Q: The target is the bacterial antitoxin HigA: MGAKALGVSRQALNNIVNGKAGISPEMAIRLSKAFGSTPETWLRLQMAYDLALARQHEGSILVARVTAQSCDNGISS

The starting minibinder is: MSEILKKFNKMSPEEQKEFIELMEEAMSLVKRVGSPLMIYLYRLAKAAFKAEPPSEWLEILRELVKAFKKFEKKLEEEQ

Backbone model:
């Protein structure tokens, strides 16, 4: 287990590896200090993972594009 | 044929070779060490391949393998 190497509780690490929590900016810094690379690299991986999960139901996320005209709502007269 | 395979096929032969070598090395490290953290990070990297262009895959894998080697060394020191 890598909890000691990262300086975190075993529970905090287990929450991350079990998917209950993502890699926080603090954890990304800890990972970079312990194992190298940069905090940005670790955060990029987490962002890509989170986005991939959200894309599994992207079609149910219904949002209209905001445009300059839509922001002026009701002013076209 | 998977989305990843389609992206892989667009890489140059040299990039394809490096990707395969890095993937094999990462998998070897995961099998050898078996850490839940390494397995988790490996899964994150595979998800990132779906979201990132192939030009970013090699950098991700280089950093992942580097981290896995340091993780293995730290565990050996704790033994």
């Amino acid at each position: 287990m890598g909890a000691k190497a990262l300086g975190v509780s075993r529970q905090a690490l287990n929450n991350i590896v079990n998917g209950k929590a993502g890699i926080s900016p603090e954890m990304a810094i800890r990972l970079s200090k312990a194992f190298g690379s940069t905090p940005e690299t670790w955060l990029r991986l987490q962002m890509a993972y989170d986005l991939a999960l959200a894309r599994q139901h992207e079609g149910s996320i219904l949002v209209a594009r905001v445009t300059a005209q839509s922001c002026d709502n009701g002013i076209s007269s | 044929m998977s989305e990843i395979l389609k992206k892989f096929n667009k890489m140059s032969p040299e990039e394809q070779k490096e990707f395969i070598e890095l993937m094999e090395e990462a998998m070897s490290l995961v099998k050898r060490v078996g850490s839940p953290l390494m397995i988790y990070l490996y899964r994150l990297a595979k998800a990132a391949f779906k979201a990132e262009p192939p030009s970013e895959w090699l950098e991700i894998l280089r950093e992942l393998v580097k981290a896995f080697k340091k993780f293995e060394k730290k565990l050996e020191e704790e033994q």

A: All structures and outcomes here are computed rather than measured, with each effect judged by comparing predicted interfaces.

Q: Round 1 changes the binder's Y to N at position 40 and E to S at position 59. What happens?

A: The pair is predicted to weaken binding, so the starting design remains the parent, the one that new mutations build on. Its Y40 rests against target I16 and V17, while E59 has no steady partner. Losing the ring may matter, but the mutant cannot be placed reliably on HigA, leaving the cause open.

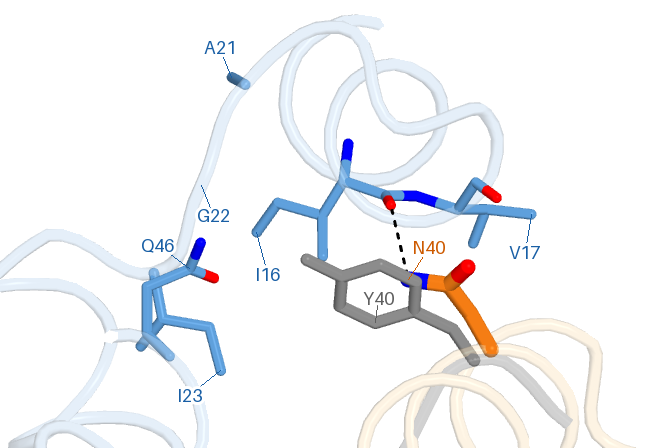
Y to N at position 40, with the old side chain gray, the new one orange and target residues, including I16 and V17, blue. These views use one predicted model apiece and draw its polar contacts as dashes; the description keeps to bonds found in a majority of the models.

Q: What about F to M at position 71 in round 2?

A: This mutation is predicted to improve binding and is carried forward. Both side chains reach from helix 4 to target F35, so flexible methionine may simply fit that ring better.

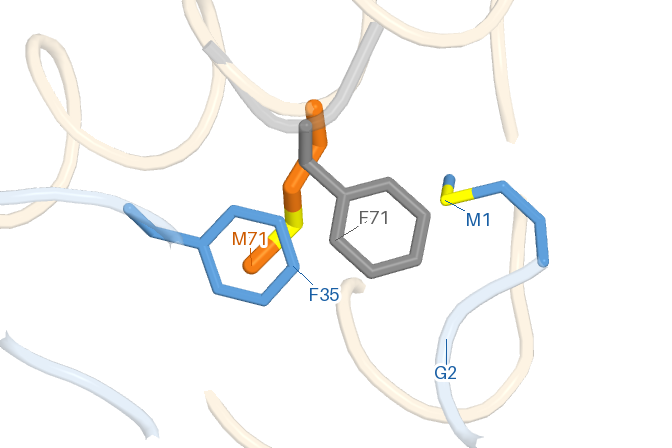
F to M at position 71, near target M1, G2 and F35.

Q: Round 3 pairs E to T at position 56 with L to F at position 64. The result?

A: It scores below the parent and is dropped. Binder E56 forms a salt bridge with target R44, and L64 grazes target W42. Lost charge or added bulk could be responsible, but the new arrangement is too uncertain to tell.

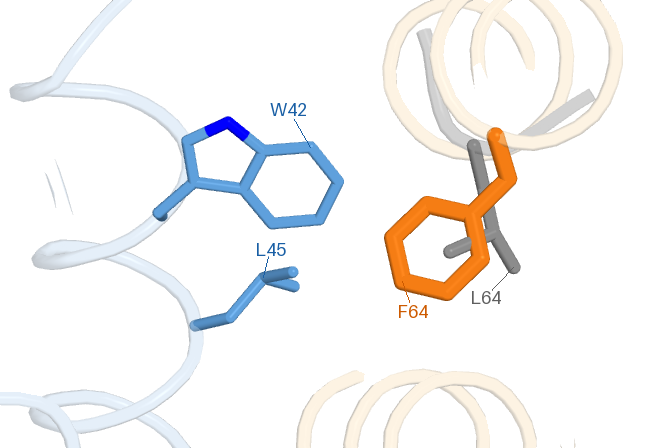
L to F at position 64, beside target W42 and L45.

Q: And round 4, K to A at position 70?

A: Predicted binding is about the same, and the parent stays. Alanine touches target F35 as lysine does, suggesting that the charge contributes little here.

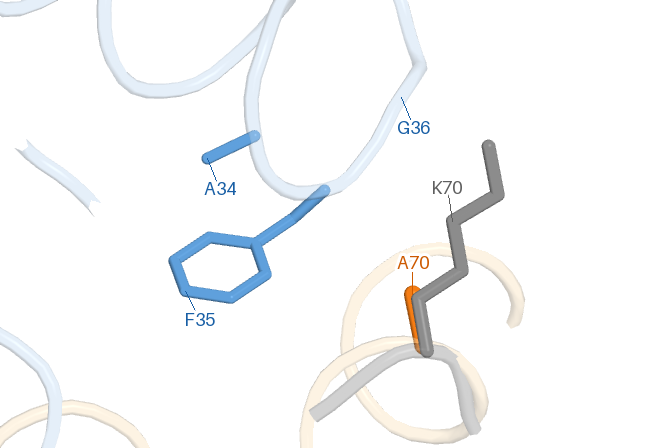
K to A at position 70, with target A34, F35 and G36.

Q: Round 5 brings M to R at position 27 and M to Y at position 71. How does it fare?

A: The variant is expected to be a weaker binder and is set aside. Binder position 27 has no steady contact either way. Y71 retains target F35 and adds packing and a backbone hydrogen bond at target G2, while helix 3 also gains contacts. These gains do not explain the decline.

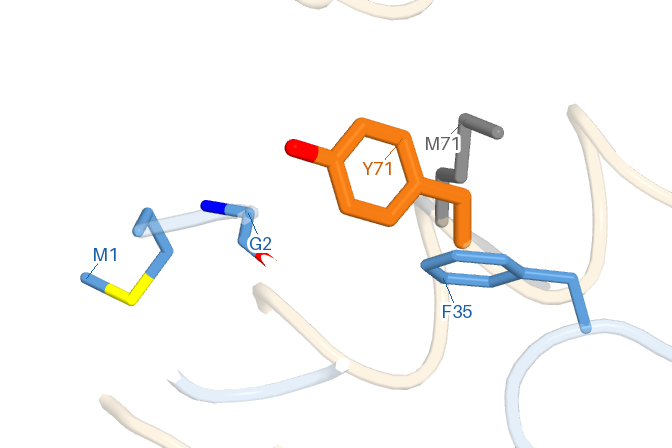
M to Y at position 71, near target M1, G2 and F35.

Q: What comes of round 6, with L to F at position 44, E to Y at position 59 and K to R at position 70?

A: Together they are predicted to destabilize the complex, and none is kept. In the parent, L44 meets target Y49, E59 brushes target R44, and K70 lies against target F35. The mutant has no dependable placement, so no single mutation can be blamed.

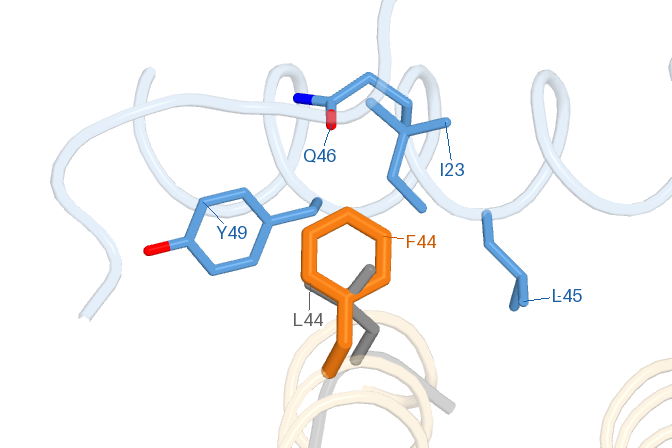
L to F at position 44, among target I23, L45, Q46 and Y49.

Q: Round 7 has L to K at position 44, A to I at position 47 and E to Q at position 63. What follows?

A: This set is predicted to strengthen binding and becomes the parent. Like leucine, K44 touches target Y49, but it also reaches target I23 and L45 and hydrogen bonds to Q46. Lysine's hydrocarbon stem and polar tip plausibly suit that mixed surface. Binder I47 keeps the contact with target Y49, and Q63 the hydrogen bond to target S37. The credit belongs to the set.

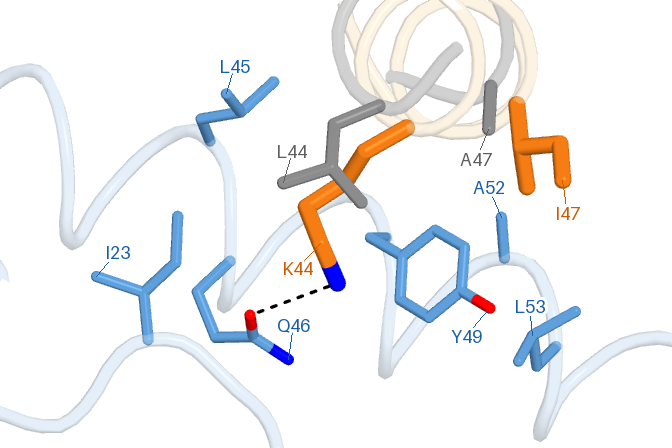
L to K at position 44 and A to I at position 47, with target I23, L45, Q46 and Y49.

Q: How does A to M at position 48 do in round 8?

A: It is predicted to impair binding, so alanine stays. The binder's alanine sits against the target's A48 and Y49, whereas methionine trades target Y49 for L45, and binder E56 stops packing against target R44. The helices may approach too closely here for a long side chain.

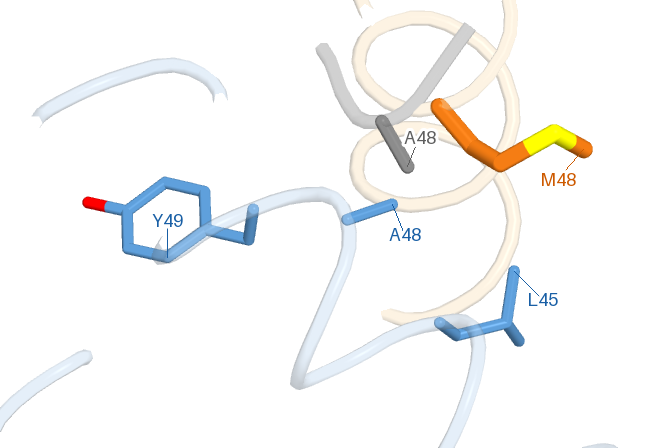
A to M at position 48, facing target L45, A48 and Y49.

Q: Round 9 is E to D at position 52. What does that do?

A: The design scores about level with the parent, which is retained. The shorter loop residue loses a salt bridge to target R44 and contact with target A48, so these interactions appear dispensable.

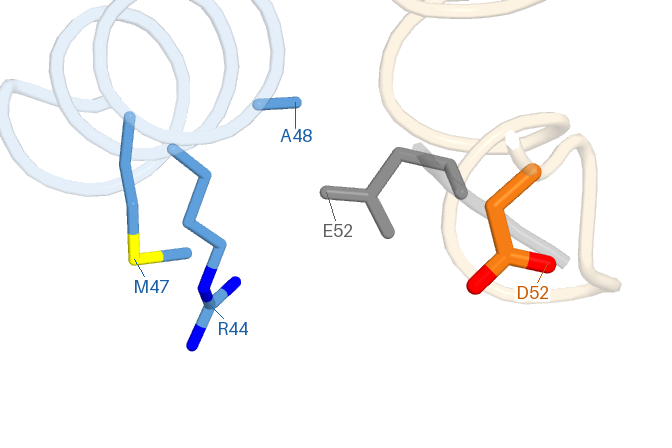
E to D at position 52, near target R44, M47 and A48.

Q: And round 10, with L to I at position 37, K to M at position 74 and L to W at position 75?

A: Expected binding hardly moves, and the parent stands. I37 keeps target V17 but loses F35, M74 settles against target A5 and F35, and W75 meets target M1 as leucine does. Gains and losses may cancel.

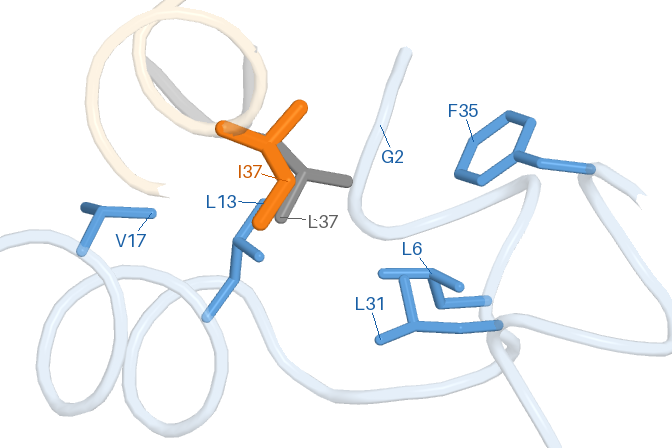
L to I at position 37, with target L13, V17 and F35.

Q: Round 11 combines K to I at position 44, K to R at position 70, K to I at position 74 and L to M at position 75. The outcome?

A: No clear change in binding is predicted, and nothing is adopted. I44 holds target L45 and Y49 but gives up I23 and the Q46 hydrogen bond. R70 and I74 lie against target F35, while M75 lets go of target M1. Individual effects could be masking each other.

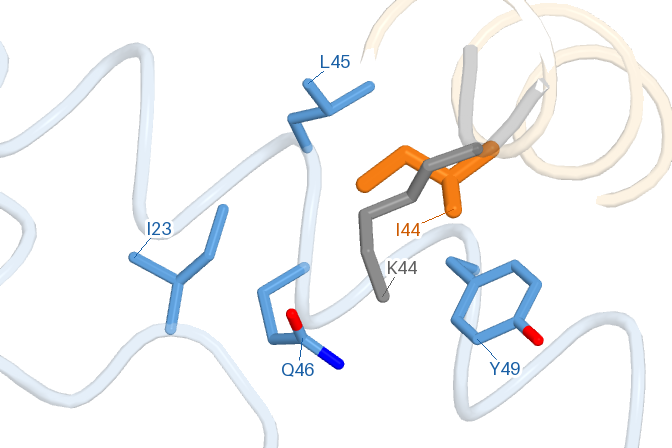
K to I at position 44, among target I23, L45, Q46 and Y49.

Q: In round 12 come Y to P at position 40, K to E at position 44, L to K at position 64 and K to F at position 70. What happens?

A: The variant scores far below the parent and is discarded. Its position on HigA is unresolved, so explanations are inferences. Proline may disrupt helix 3, glutamate reverses the charge beside target Q46, and lysine puts a charge where leucine meets target W42.

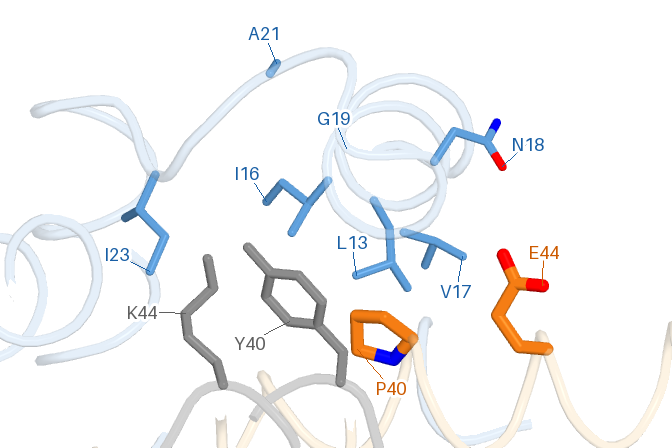
Y to P at position 40 and K to E at position 44, near target I16, V17 and I23.

Q: Round 13 makes Y to A at position 40, I to F at position 60, A to S at position 67 and K to R at position 70. How does it compare?

A: This design is expected to be a stronger binder and takes over as parent. F60 lies against target T41 and L45, where isoleucine only skims L45. S67 adds a hydrogen bond to the backbone of target F35, and R70 extends to target G36. A40 keeps target V17 but loses I16. Fuller contact along helix 4 may drive the gain, though no mutation is isolated.

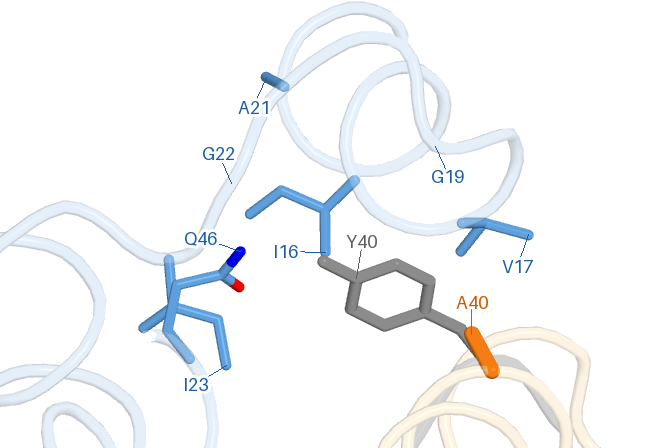
Y to A at position 40, beside target I16, V17 and I23.

Q: What of round 14, with P to Y at position 36, A to F at position 45 and K to I at position 74?

A: The trio is predicted to weaken binding and is left behind. The mutated positions keep their target partners, V17, L45 (faintly) and F35, but binder A48, A51 and E52 lose contacts around target A48 and Y49. Added bulk may shift helix 3.

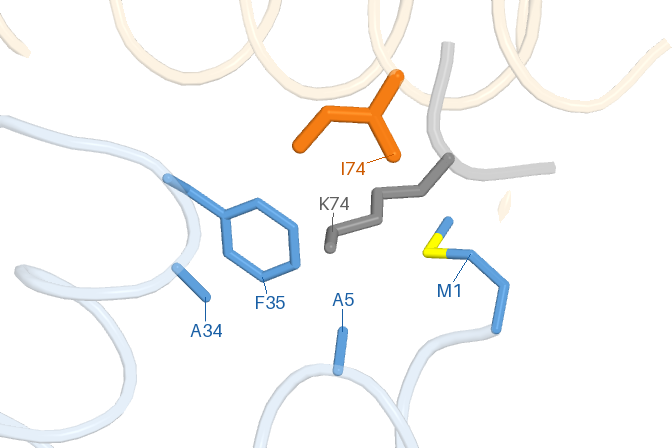
K to I at position 74, with target A5, A34 and F35.

Q: Round 15 has E to G at position 24 and E to I at position 52. The result?

A: Predicted binding is essentially unchanged, so the parent remains. Binder position 24 has no steady partner in either form. I52 keeps target A48 without the salt bridge to target R44, again suggesting that this bridge is optional.

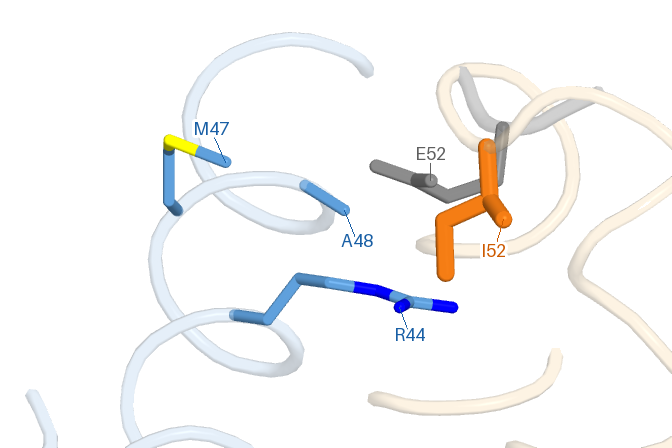
E to I at position 52, near target R44, M47 and A48.

Q: And A to Y at position 48 with R to N at position 70, in round 16?

A: They are predicted to destabilize the complex greatly and are rejected. Y48 meets target R44 and L45 instead of A48 and Y49, and binder K44 loses its hydrogen bond to target Q46. N70 bonds to the backbone of target F35, while S67 switches to target S37. Crowding at position 48 would fit round 8, although N70 may contribute.

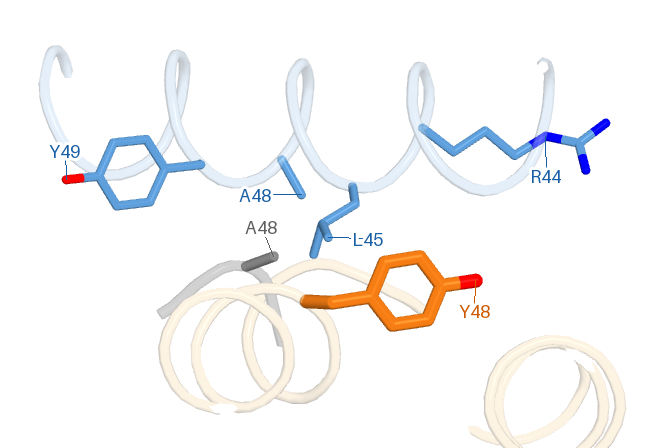
A to Y at position 48, facing target R44, L45, A48 and Y49.

Q: What does K to S at position 50 do in round 17?

A: The mutant scores below the parent, so lysine stays. K50 only brushes target A52 and Q56, and serine has no steady contact. Binder A51 and E52 also lose target A48, so the effect may be indirect.

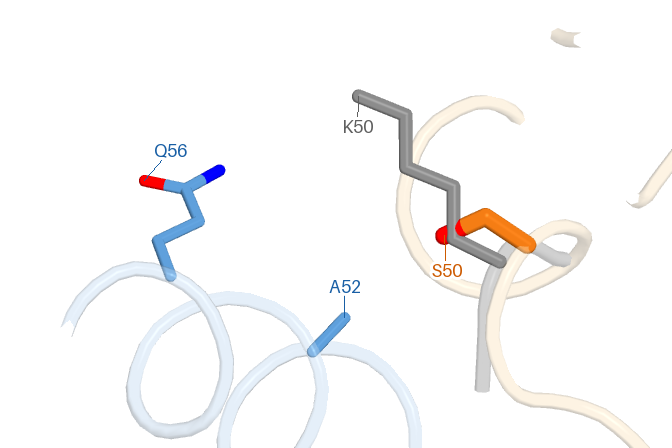
K to S at position 50, near target A52 and Q56.

Q: Round 18 changes M to S at position 1 and K to R at position 6. How does it fare?

A: The pair is predicted to improve binding, and both mutations are carried forward. Neither binder position steadily touches HigA before or after, so the contacts offer no explanation.

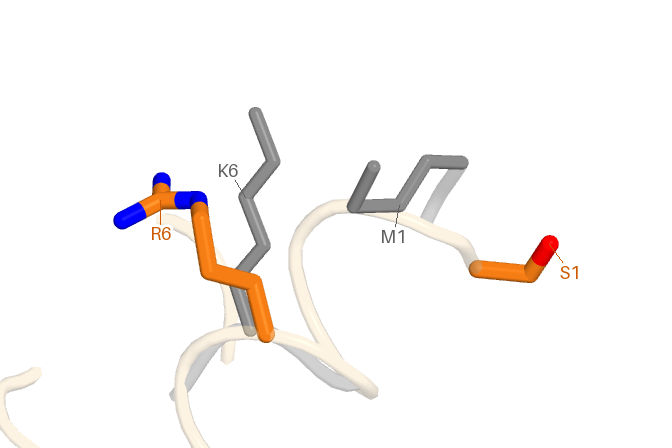
M to S at position 1 and K to R at position 6, with the old binder overlaid on the new pose and no target residue close enough to show.

Q: And round 19, K to I at position 44?

A: This variant is expected to be a much weaker binder, and lysine is retained. Isoleucine touches target L45 and Y49 but cannot hydrogen bond to Q46. Binder L41 and W57 gain contacts, while A51, S67 and R70 lose some. The hydrogen bond may matter in this parent, but round 11 includes the same mutation with no net cost, so the effect seems to depend on the surrounding sequence.

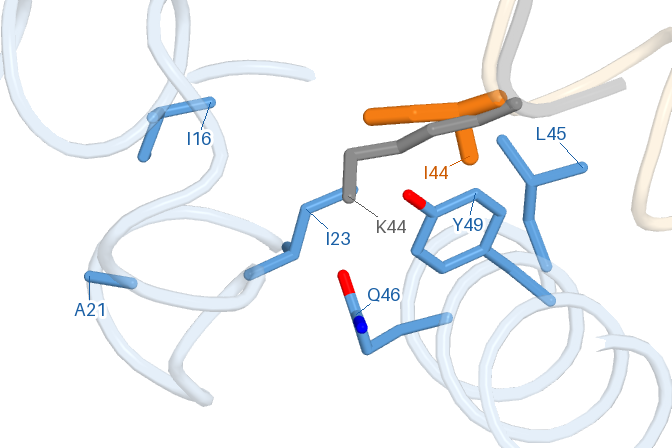
K to I at position 44, with target I23, L45, Q46 and Y49.

Q: Which design is best overall?

A: The round 18 design, which carries the mutations from rounds 2, 7, 13 and 18, scores far above the start and has a confidently predicted interface. Its sequence is: SSEILRKFNKMSPEEQKEFIELMEEAMSLVKRVGSPLMIALYRKAKIAFKAEPPSEWLEFLRQLVKSFKRMEKKLEEEQ

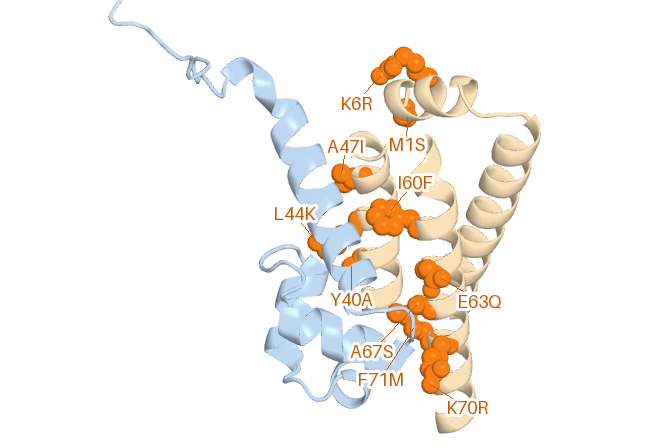
The final complex, with the target pale blue, the binder pale orange and side chains that differ from the start as orange spheres.

Q: What does this target want from a binder?

A: The predictions favor a largely nonpolar face on helices 3 and 4. Binder L37, M71 and the stem of R70 gather around target F35, with methionine preferred to phenylalanine at position 71. L41 and L64 cover target W42, F60 meets target R44 and L45, and I47 meets target Y49. Small alanines at binder positions 48 and 51 sit close against the target helix around its own A48.

The favored design adds polar links from K44 to target Q46, from S67 to the backbone of target F35, and from E56 to target R44, although of these only K44 is tested alone. Binder position 52 is tolerant.

The predictions argue against bulk at position 48, serine at position 50 and, in the final design, isoleucine at position 44. Proline at position 40 and a charge at position 64 also look unfavorable, though that evidence comes only from combined mutations.